Engineer: The target is a PEP-CTERM protein-sorting domain-containing protein from Sphingomonas.

Target sequence: MTTAFVIAVPASAATLVAGSTGVAPTGGVPAGQGTLLASQVFSGQAFTFAATFNQAVYLNAAGTLDFYFQVIRTGAGSISNQEIRSFTISDFGAYLVDGYASALDPDGTGLFIAANNPNLANGTPSPSTTTFGRSPSGSVVTIEFGANGLTGTENSATYIFRTNATAYNNQGTFGIIDGSTLQGLTFQPIAAVPEPATWAMMLVGFGGIGLGMRRRKPRTSVSFA

Starting minibinder sequence: STEQLVQLIPMEVFAKIYKLGPGSPAYSEALFDYMEGYLKLQKKYRKQLKAQLDPDDPDADEEGFTNEEEFLQEMEKLKQRTMKKLQ

Predicted starting complex, target first:
Amino acid sequence: MTTAFVIAVPASAATLVAGSTGVAPTGGVPAGQGTLLASQVFSGQAFTFAATFNQAVYLNAAGTLDFYFQVIRTGAGSISNQEIRSFTISDFGAYLVDGYASALDPDGTGLFIAANNPNLANGTPSPSTTTFGRSPSGSVVTIEFGANGLTGTENSATYIFRTNATAYNNQGTFGIIDGSTLQGLTFQPIAAVPEPATWAMMLVGFGGIGLGMRRRKPRTSVSFA
Amino acid sequence: STEQLVQLIPMEVFAKIYKLGPGSPAYSEALFDYMEGYLKLQKKYRKQLKAQLDPDDPDADEEGFTNEEEFLQEMEKLKQRTMKKLQ
């Protein structure tokens, strides 16, 4: 059995391989949406536009994390009035990432709303011009609106990134971009950290008696091959 | 709390990147190169702060940067390298 794990070729159409650009989203909400873990809203004004950035994290039915993002243009910037052309999120590291775009409210929570720019509504009557990109290291994901960015009080689709991560925090960085940037903290996947409770359970399993065992050098390196 | 903080992409850097043509391979390459550099600096200074404050306390990690002045100096270097590369 030599290469069976490379058989999932059709998933690569929506899969954000490191270094890829121009990746078309898969339309709609991925199956097995699961449970909402966290959400947050950011609002601000850049020099060239104003926007709200809505985000959420779901624990999907497979036990991994899906990250939801939507940009809502709320008005002009402090200096001028430009369309929003793209946004970035980080840090997606070496995680597997599949990208989706939902033209409709993806979850009914009231946080996300239906897209109202038909050129960004993937999987609706109008074709979407949105594409995804991923940096060579995998760390940065871009969402490019293409030829028809957000103007007026338009909002994007909800973009959903299904990953193989099992832990997250809010220390990532988003950037909404056109000329100037509006940036803030975003949910990002992180490495699972060994739990202190795991070590405590191991100590309980040893009978909890060996305070002296903490001080001993390993008496042998036992190979488990 | 501390939503933000450091300017993600200075306007003059983005203006140079934008001239490469949004949606083109050159635009994407330049944007990613800058953003990768930014993330590297962010992780360096956030990780350095957390490790220096209390490596033994699982809740001792504080958000932010230990040496903000040095971080900003490194951000300026990133800006200048990017501007020079895109001449």

Analyst: The structures and binding effects here, however plausible, are computed rather than measured.

Engineer: Is the binder variant with Leu8Thr, Gln42His and Lys43Asn a gain, a loss or neutral for binding?

Analyst: A large predicted loss. In the parent sequence, Leu8 rests against target Gln183, Gln42 hydrogen-bonds to target Thr173, and Lys43 forms a salt bridge with target Asp91. Neutral asparagine cannot keep that bridge, but the variant has no reliable pose, and any of these swaps could contribute.

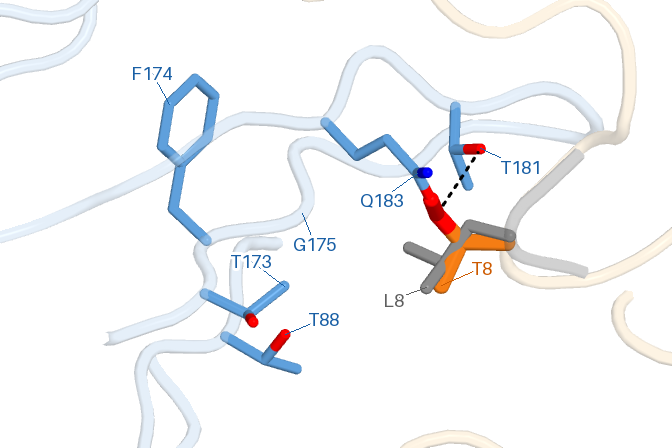
Leu8Thr near target Thr181 and Gln183, with the old side chain gray, the new one orange and target residues blue. Only one of the repeated predictions is pictured each time, with dashes for its possible hydrogen bonds; the description keeps to bonds found in a majority of the models.

Engineer: Would Gln4Glu be preferred over the parent sequence?

Analyst: No, the parent is predicted to bind better. Neither residue touches the target steadily, yet the binder moves and its Val6 loses a backbone hydrogen bond to target Gln183. The contacts don't reveal why.

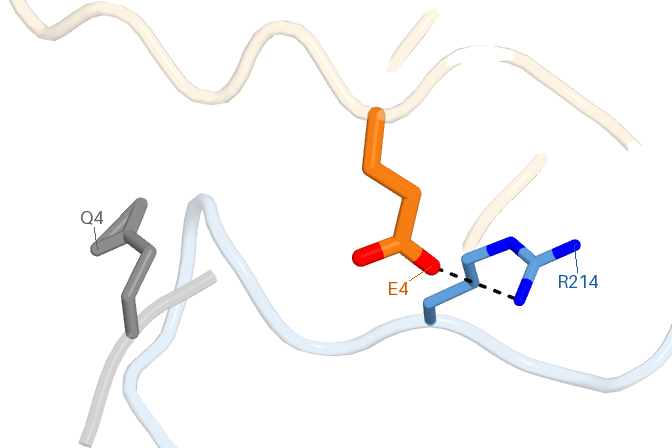
Gln4Glu with target Arg214, the old binder laid onto the new pose.

Engineer: Would Glu3Gln, Leu5Glu and Leu39Lys help or hurt?

Analyst: Hurt badly, by prediction, leaving no convincing complex. Of the replaced residues, only Leu39 has a steady contact, against target Ser90. That makes the lysine a suspect, though this variant doesn't isolate it.

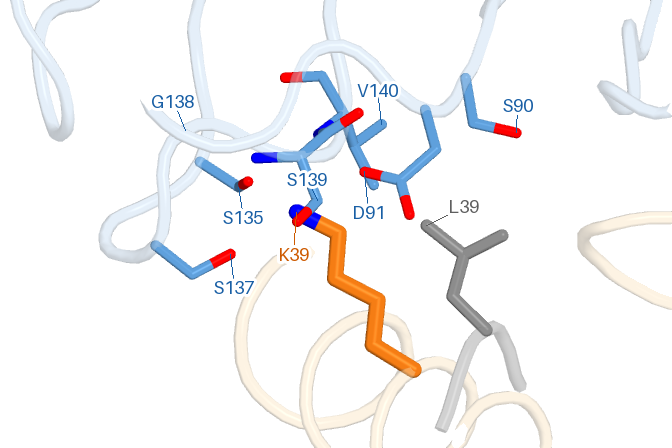
Leu39Lys near target Ser90 and Asp91, overlaid on the parent's pose.

Engineer: Which way do Phe14Asn, Lys43His and Arg46Tyr shift affinity?

Analyst: Sharply downward in the prediction, with no dependable pose. The parent's Phe14 covers target Ile177 and Gly179, Lys43 pairs with target Asp91, and Arg46 hydrogen-bonds to the backbone of target Gln171. Losing an aromatic ring and two positive charges probably weakens both helices' hold.

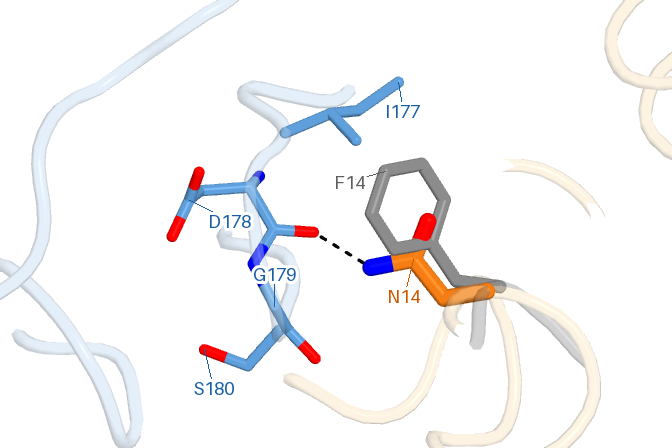
Phe14Asn beside target Ile177 and Gly179.

Engineer: What does Val6Leu do to affinity?

Analyst: It greatly lowers predicted affinity. The binder shifts, and the backbone hydrogen bond from its Val6 to target Gln183 gives way to no steady contact. Leucine has the same backbone groups, so the effect is presumably indirect.

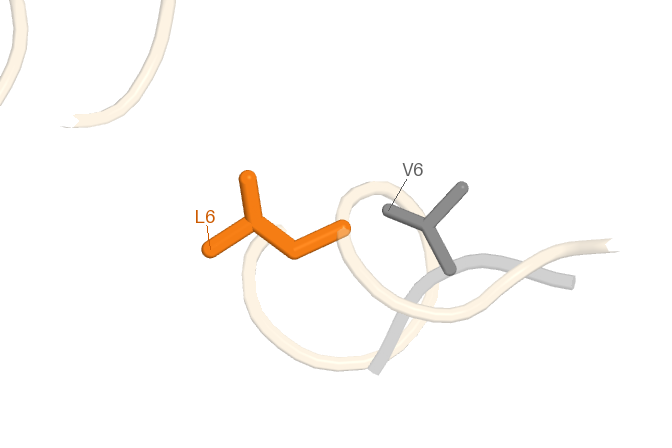
Val6Leu, with no target residue close enough to draw.

Engineer: How would you label Gln4Asn, Met11His and Arg46His: gain, loss or neutral?

Analyst: A large computed loss, with no trustworthy placement. Binder Gln4 has no steady contact to lose, but Met11 lies against target Phe47 and Ser180, and Arg46 reaches target Gln171. Histidine may be too polar for position 11 and too short for 46.

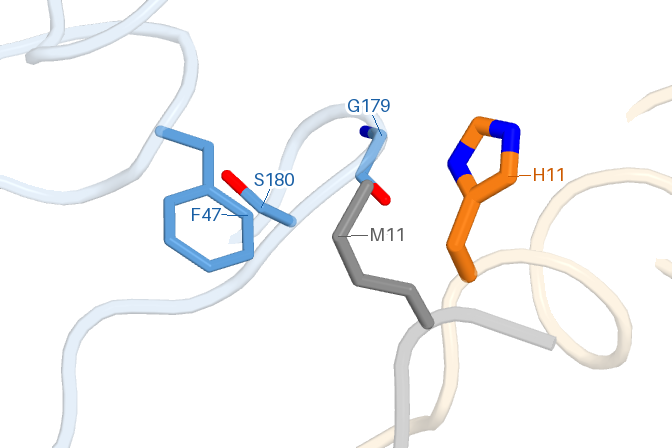
Met11His beside target Phe47 and Ser180.

Engineer: Would Leu39Lys alone be preferred over the parent sequence?

Analyst: No, the parent is expected to bind far better. This swap alone leaves no credible pose. Leucine's contact with target Ser90 apparently suits a nonpolar side chain over a charged one, even with target Asp91 nearby.

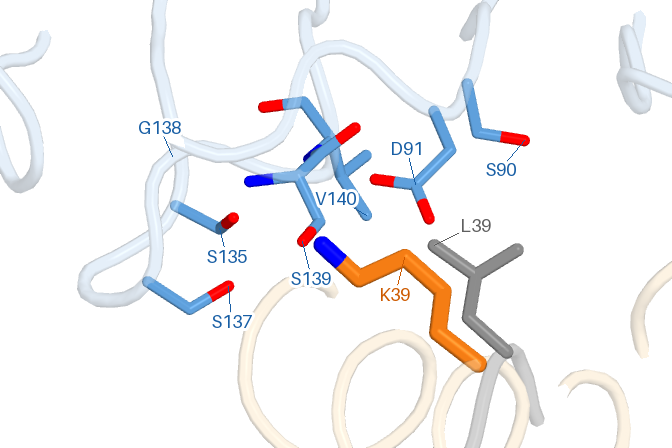
Leu39Lys near target Ser90, Asp91 and Val140, overlaid on the parent's pose.

Engineer: Do Gln4Leu, Met11Asn and Tyr27Gln help or hurt?

Analyst: They hurt predicted binding severely, and the docking becomes uncertain. In the parent, Gln4 lacks a steady contact and Tyr27 only grazes target Ser86 and Glu144. Losing methionine's nonpolar contact with target Phe47 is a plausible but unproven cause.

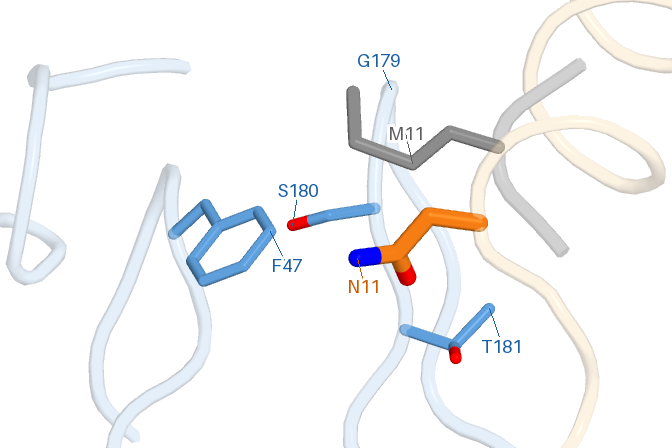
Met11Asn near target Phe47, Gly179 and Ser180.

Engineer: Predict the direction for Met11Phe, Glu36Leu and Glu63Asn.

Analyst: Downward; expected affinity drops steeply, and no clear pose emerges. Leucine cannot reproduce binder Glu36's hydrogen bonds to target Ser135 and Ser137, and phenylalanine may fit against target Phe47 less easily than flexible methionine. Glu63, in a binder loop, has no steady contact.

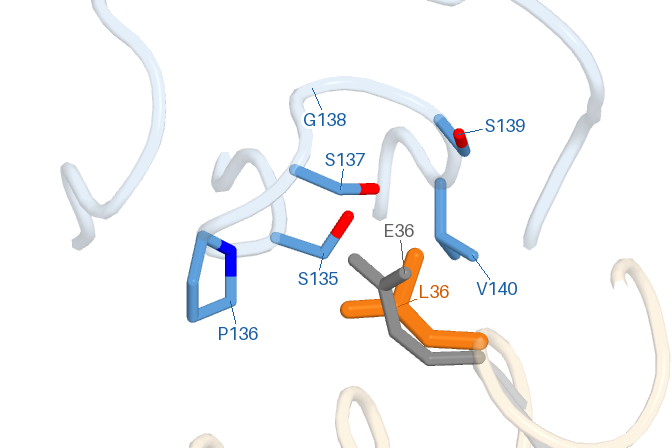
Glu36Leu near target Ser135 and Ser137, overlaid on the parent's pose.

Engineer: What does Leu31Met do to affinity?

Analyst: It raises predicted affinity, and this variant becomes the parent sequence. Leucine brushes target Thr142 and Glu144, and methionine only the latter, but the pose changes. Binder Gln4 now meets target Phe47, while binder Gln7 touches target Ala46 and hydrogen-bonds to the Phe47 backbone. Binder Val6 and Leu8 release target Gln183, and binder Phe32 leaves target Val140. The benefit may come from this repositioning.

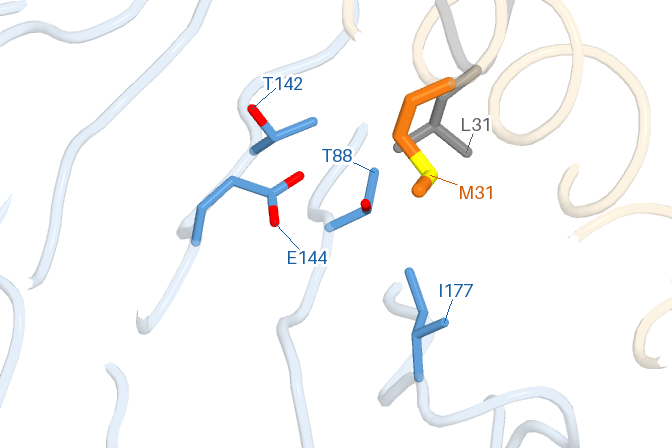
Leu31Met near target Thr142 and Glu144.

Engineer: Are Gln4Leu, Tyr18Asp and Leu39Phe together a gain, a loss or neutral?

Analyst: A large predicted loss. Binder position 4 lets go of target Phe47. Binder Asp18 forms a salt bridge with target Arg85 but lacks tyrosine's hydrogen bond to the backbone of target Gly179, and binder Gln7 loses its bonds to the target backbone. Binder Phe39 touches more of the target than leucine does, but the first helix's losses seem to dominate.

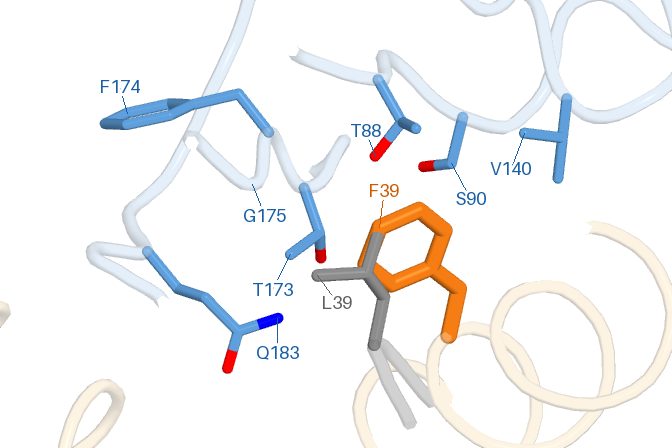
Leu39Phe among target Thr88, Ser90, Val140 and Phe174.

Engineer: Would the variant with Glu12Gly, Pro25Lys and Leu39Phe be preferred?

Analyst: Yes, it is predicted to bind better and becomes the parent sequence. Binder positions 12 and 25 make no steady contact before or after. At 39, leucine touches target Ser90 and Thr173, while phenylalanine also reaches target Thr88, Ile89, Val140 and Phe174. Binder Tyr38 trades a hydrogen bond to target Thr181 for contact with target Gln183. The broad ring at 39 probably covers these strands better, though its contribution isn't isolated.

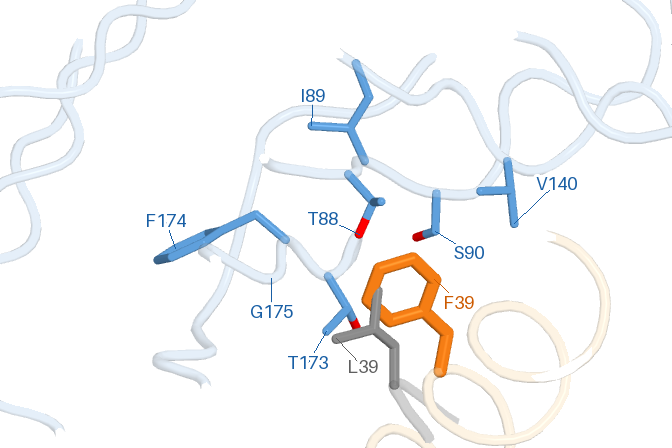
Leu39Phe against target Thr88, Ile89, Ser90 and Phe174.

Engineer: Would Glu3Gln, Pro10Thr and Pro22Ile help or hurt?

Analyst: Neither, really; computed binding is about level, so the parent sequence stays. Binder Gln3 skims target Gln183, and Thr10, like the proline, only brushes target Gly179 and Thr181. Binder Ile22 gains contact with target Arg85, but losses elsewhere, including binder Met35 against target Thr88, may offset it.

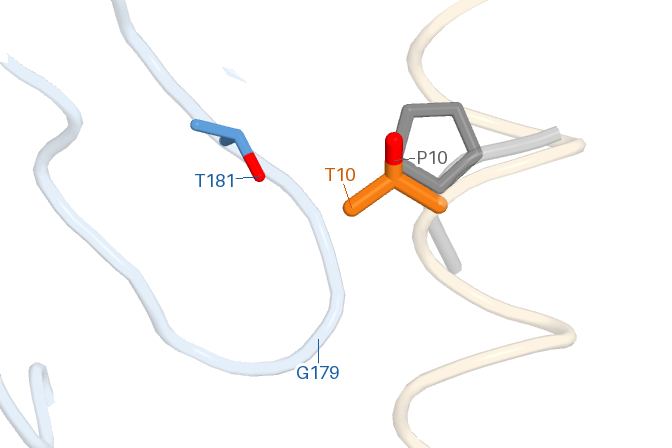
Pro10Thr near target Gly179 and Thr181.

Engineer: Which way do Pro10Thr, Phe14Trp and Ala51Lys move affinity?

Analyst: Upward, by prediction, and all three swaps join the parent sequence. This time binder Thr10 hydrogen-bonds to the backbone of target Gly179. Binder Trp14 keeps phenylalanine's contacts with target Ile177 and Gly179, while position 51 still has no steady contact. The larger ring and the new bond may cooperate, but their shares are unknown.

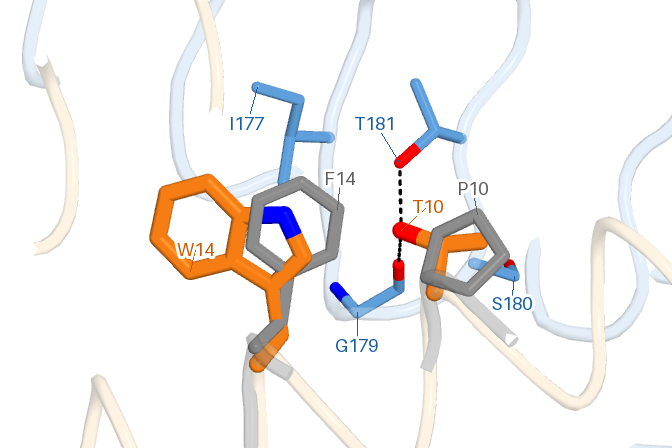
Phe14Trp and Pro10Thr beside target Ile177 and Gly179.

Engineer: What do Gln7Val, Tyr27Lys and Arg46Tyr do to affinity?

Analyst: They lower modelled affinity drastically, leaving no reliable complex. Each replaces a hydrogen-bonding binder residue: Gln7 bonds to target Thr181, Tyr27 to target Glu144, and Arg46 to target Gln171 and Thr173. Lysine could in principle pair with that glutamate, but apparently doesn't compensate.

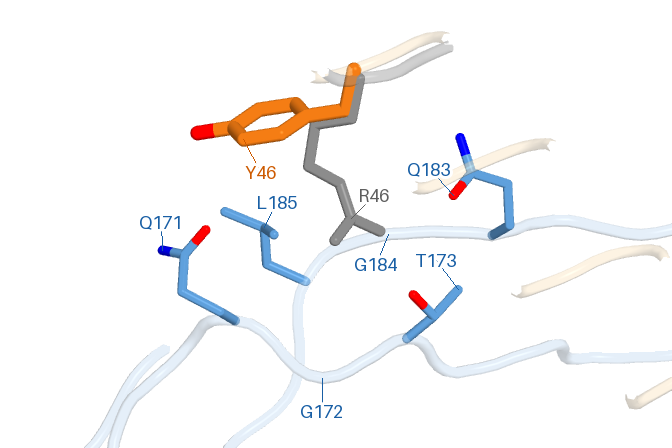
Arg46Tyr near target Gln171, Thr173 and Leu185, overlaid on the parent's pose.

Engineer: Label Tyr27Glu, Met31Tyr and Met35Gln as gain, loss or neutral.

Analyst: A heavy predicted loss. Binder position 27 loses its hold on target Glu144, plausibly because like charges repel. Binder Tyr31 keeps target Thr142 and adds Thr88 and Glu144. Binder Gln35 hydrogen-bonds to target Thr88 but gives up methionine's nonpolar contact with target Ile177, which may also be costly.

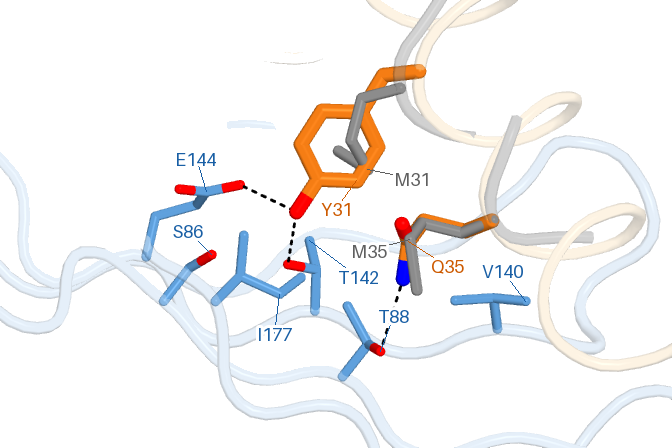
Met31Tyr and Met35Gln near target Thr88, Thr142, Glu144 and Ile177.

Engineer: Would Gln7Val, Met11Asn and Trp14Tyr be preferred over the parent sequence?

Analyst: No, the parent is predicted to bind far better. Binder Val7 keeps only target Phe47, losing the bond to target Thr181. Binder Asn11 leaves that phenylalanine and bonds to the backbone of target Gly179, while binder Thr10 and Tyr18 lose their bonds there. Binder Tyr14 retains target Ile177 but exchanges Gly179 for Asp178. Together these changes seem to loosen the first helix's grip.

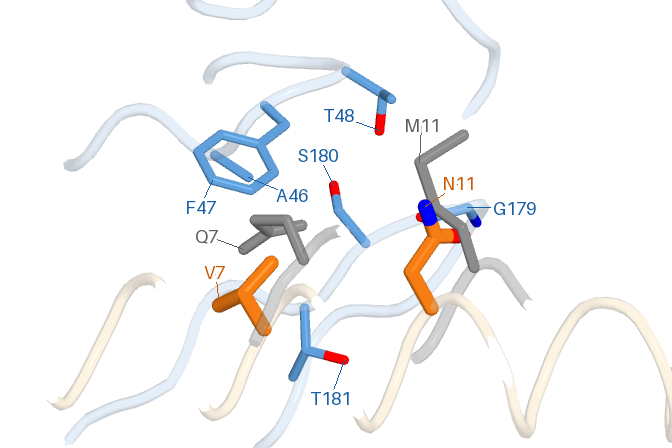
Met11Asn and Gln7Val near target Phe47, Gly179 and Thr181.

Engineer: Which design is best overall?

Analyst: The one carrying Pro10Thr, Glu12Gly, Phe14Trp, Pro25Lys, Leu31Met, Leu39Phe and Ala51Lys. It is predicted to bind far better than the start, with a confidently modelled interface.

Final sequence: STEQLVQLITMGVWAKIYKLGPGSKAYSEAMFDYMEGYFKLQKKYRKQLKKQLDPDDPDADEEGFTNEEEFLQEMEKLKQRTMKKLQ

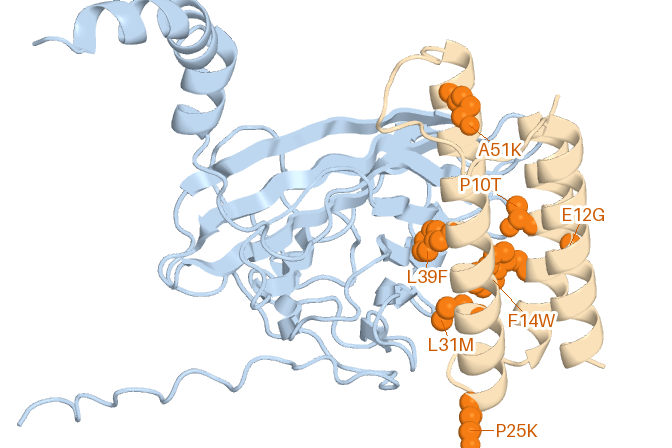
The final complex, with the target pale blue, the binder pale orange and side chains that differ from the start as orange spheres.

Engineer: What does this target want from a binder?

Analyst: On the binder's first helix, the predictions favor methionine at 11 against target Phe47 and a large aromatic at 14 against target Ile177. Around them, binder Gln7, Thr10 and Tyr18 hydrogen-bond to the target backbone at Thr181 and Gly179.

On the second helix, they favor nonpolar Met31, Phe32, Met35 and Phe39 over the target's strands. Polar binder residues border that patch: Tyr27 for target Glu144, Glu36 for target Ser135 and Ser137, Gln42 for target Gln183, Lys43 for target Asp91, and Arg46 for target Gln171 and Thr173.

The clearest swaps to avoid are Leu39Lys, Val6Leu and, less severely, Gln4Glu, each unfavorable alone. With less certainty, since those swaps come in groups, the predictions also disfavor small polar residues at binder positions 11 and 14, acids at 18 and 27, and disrupting the polar border.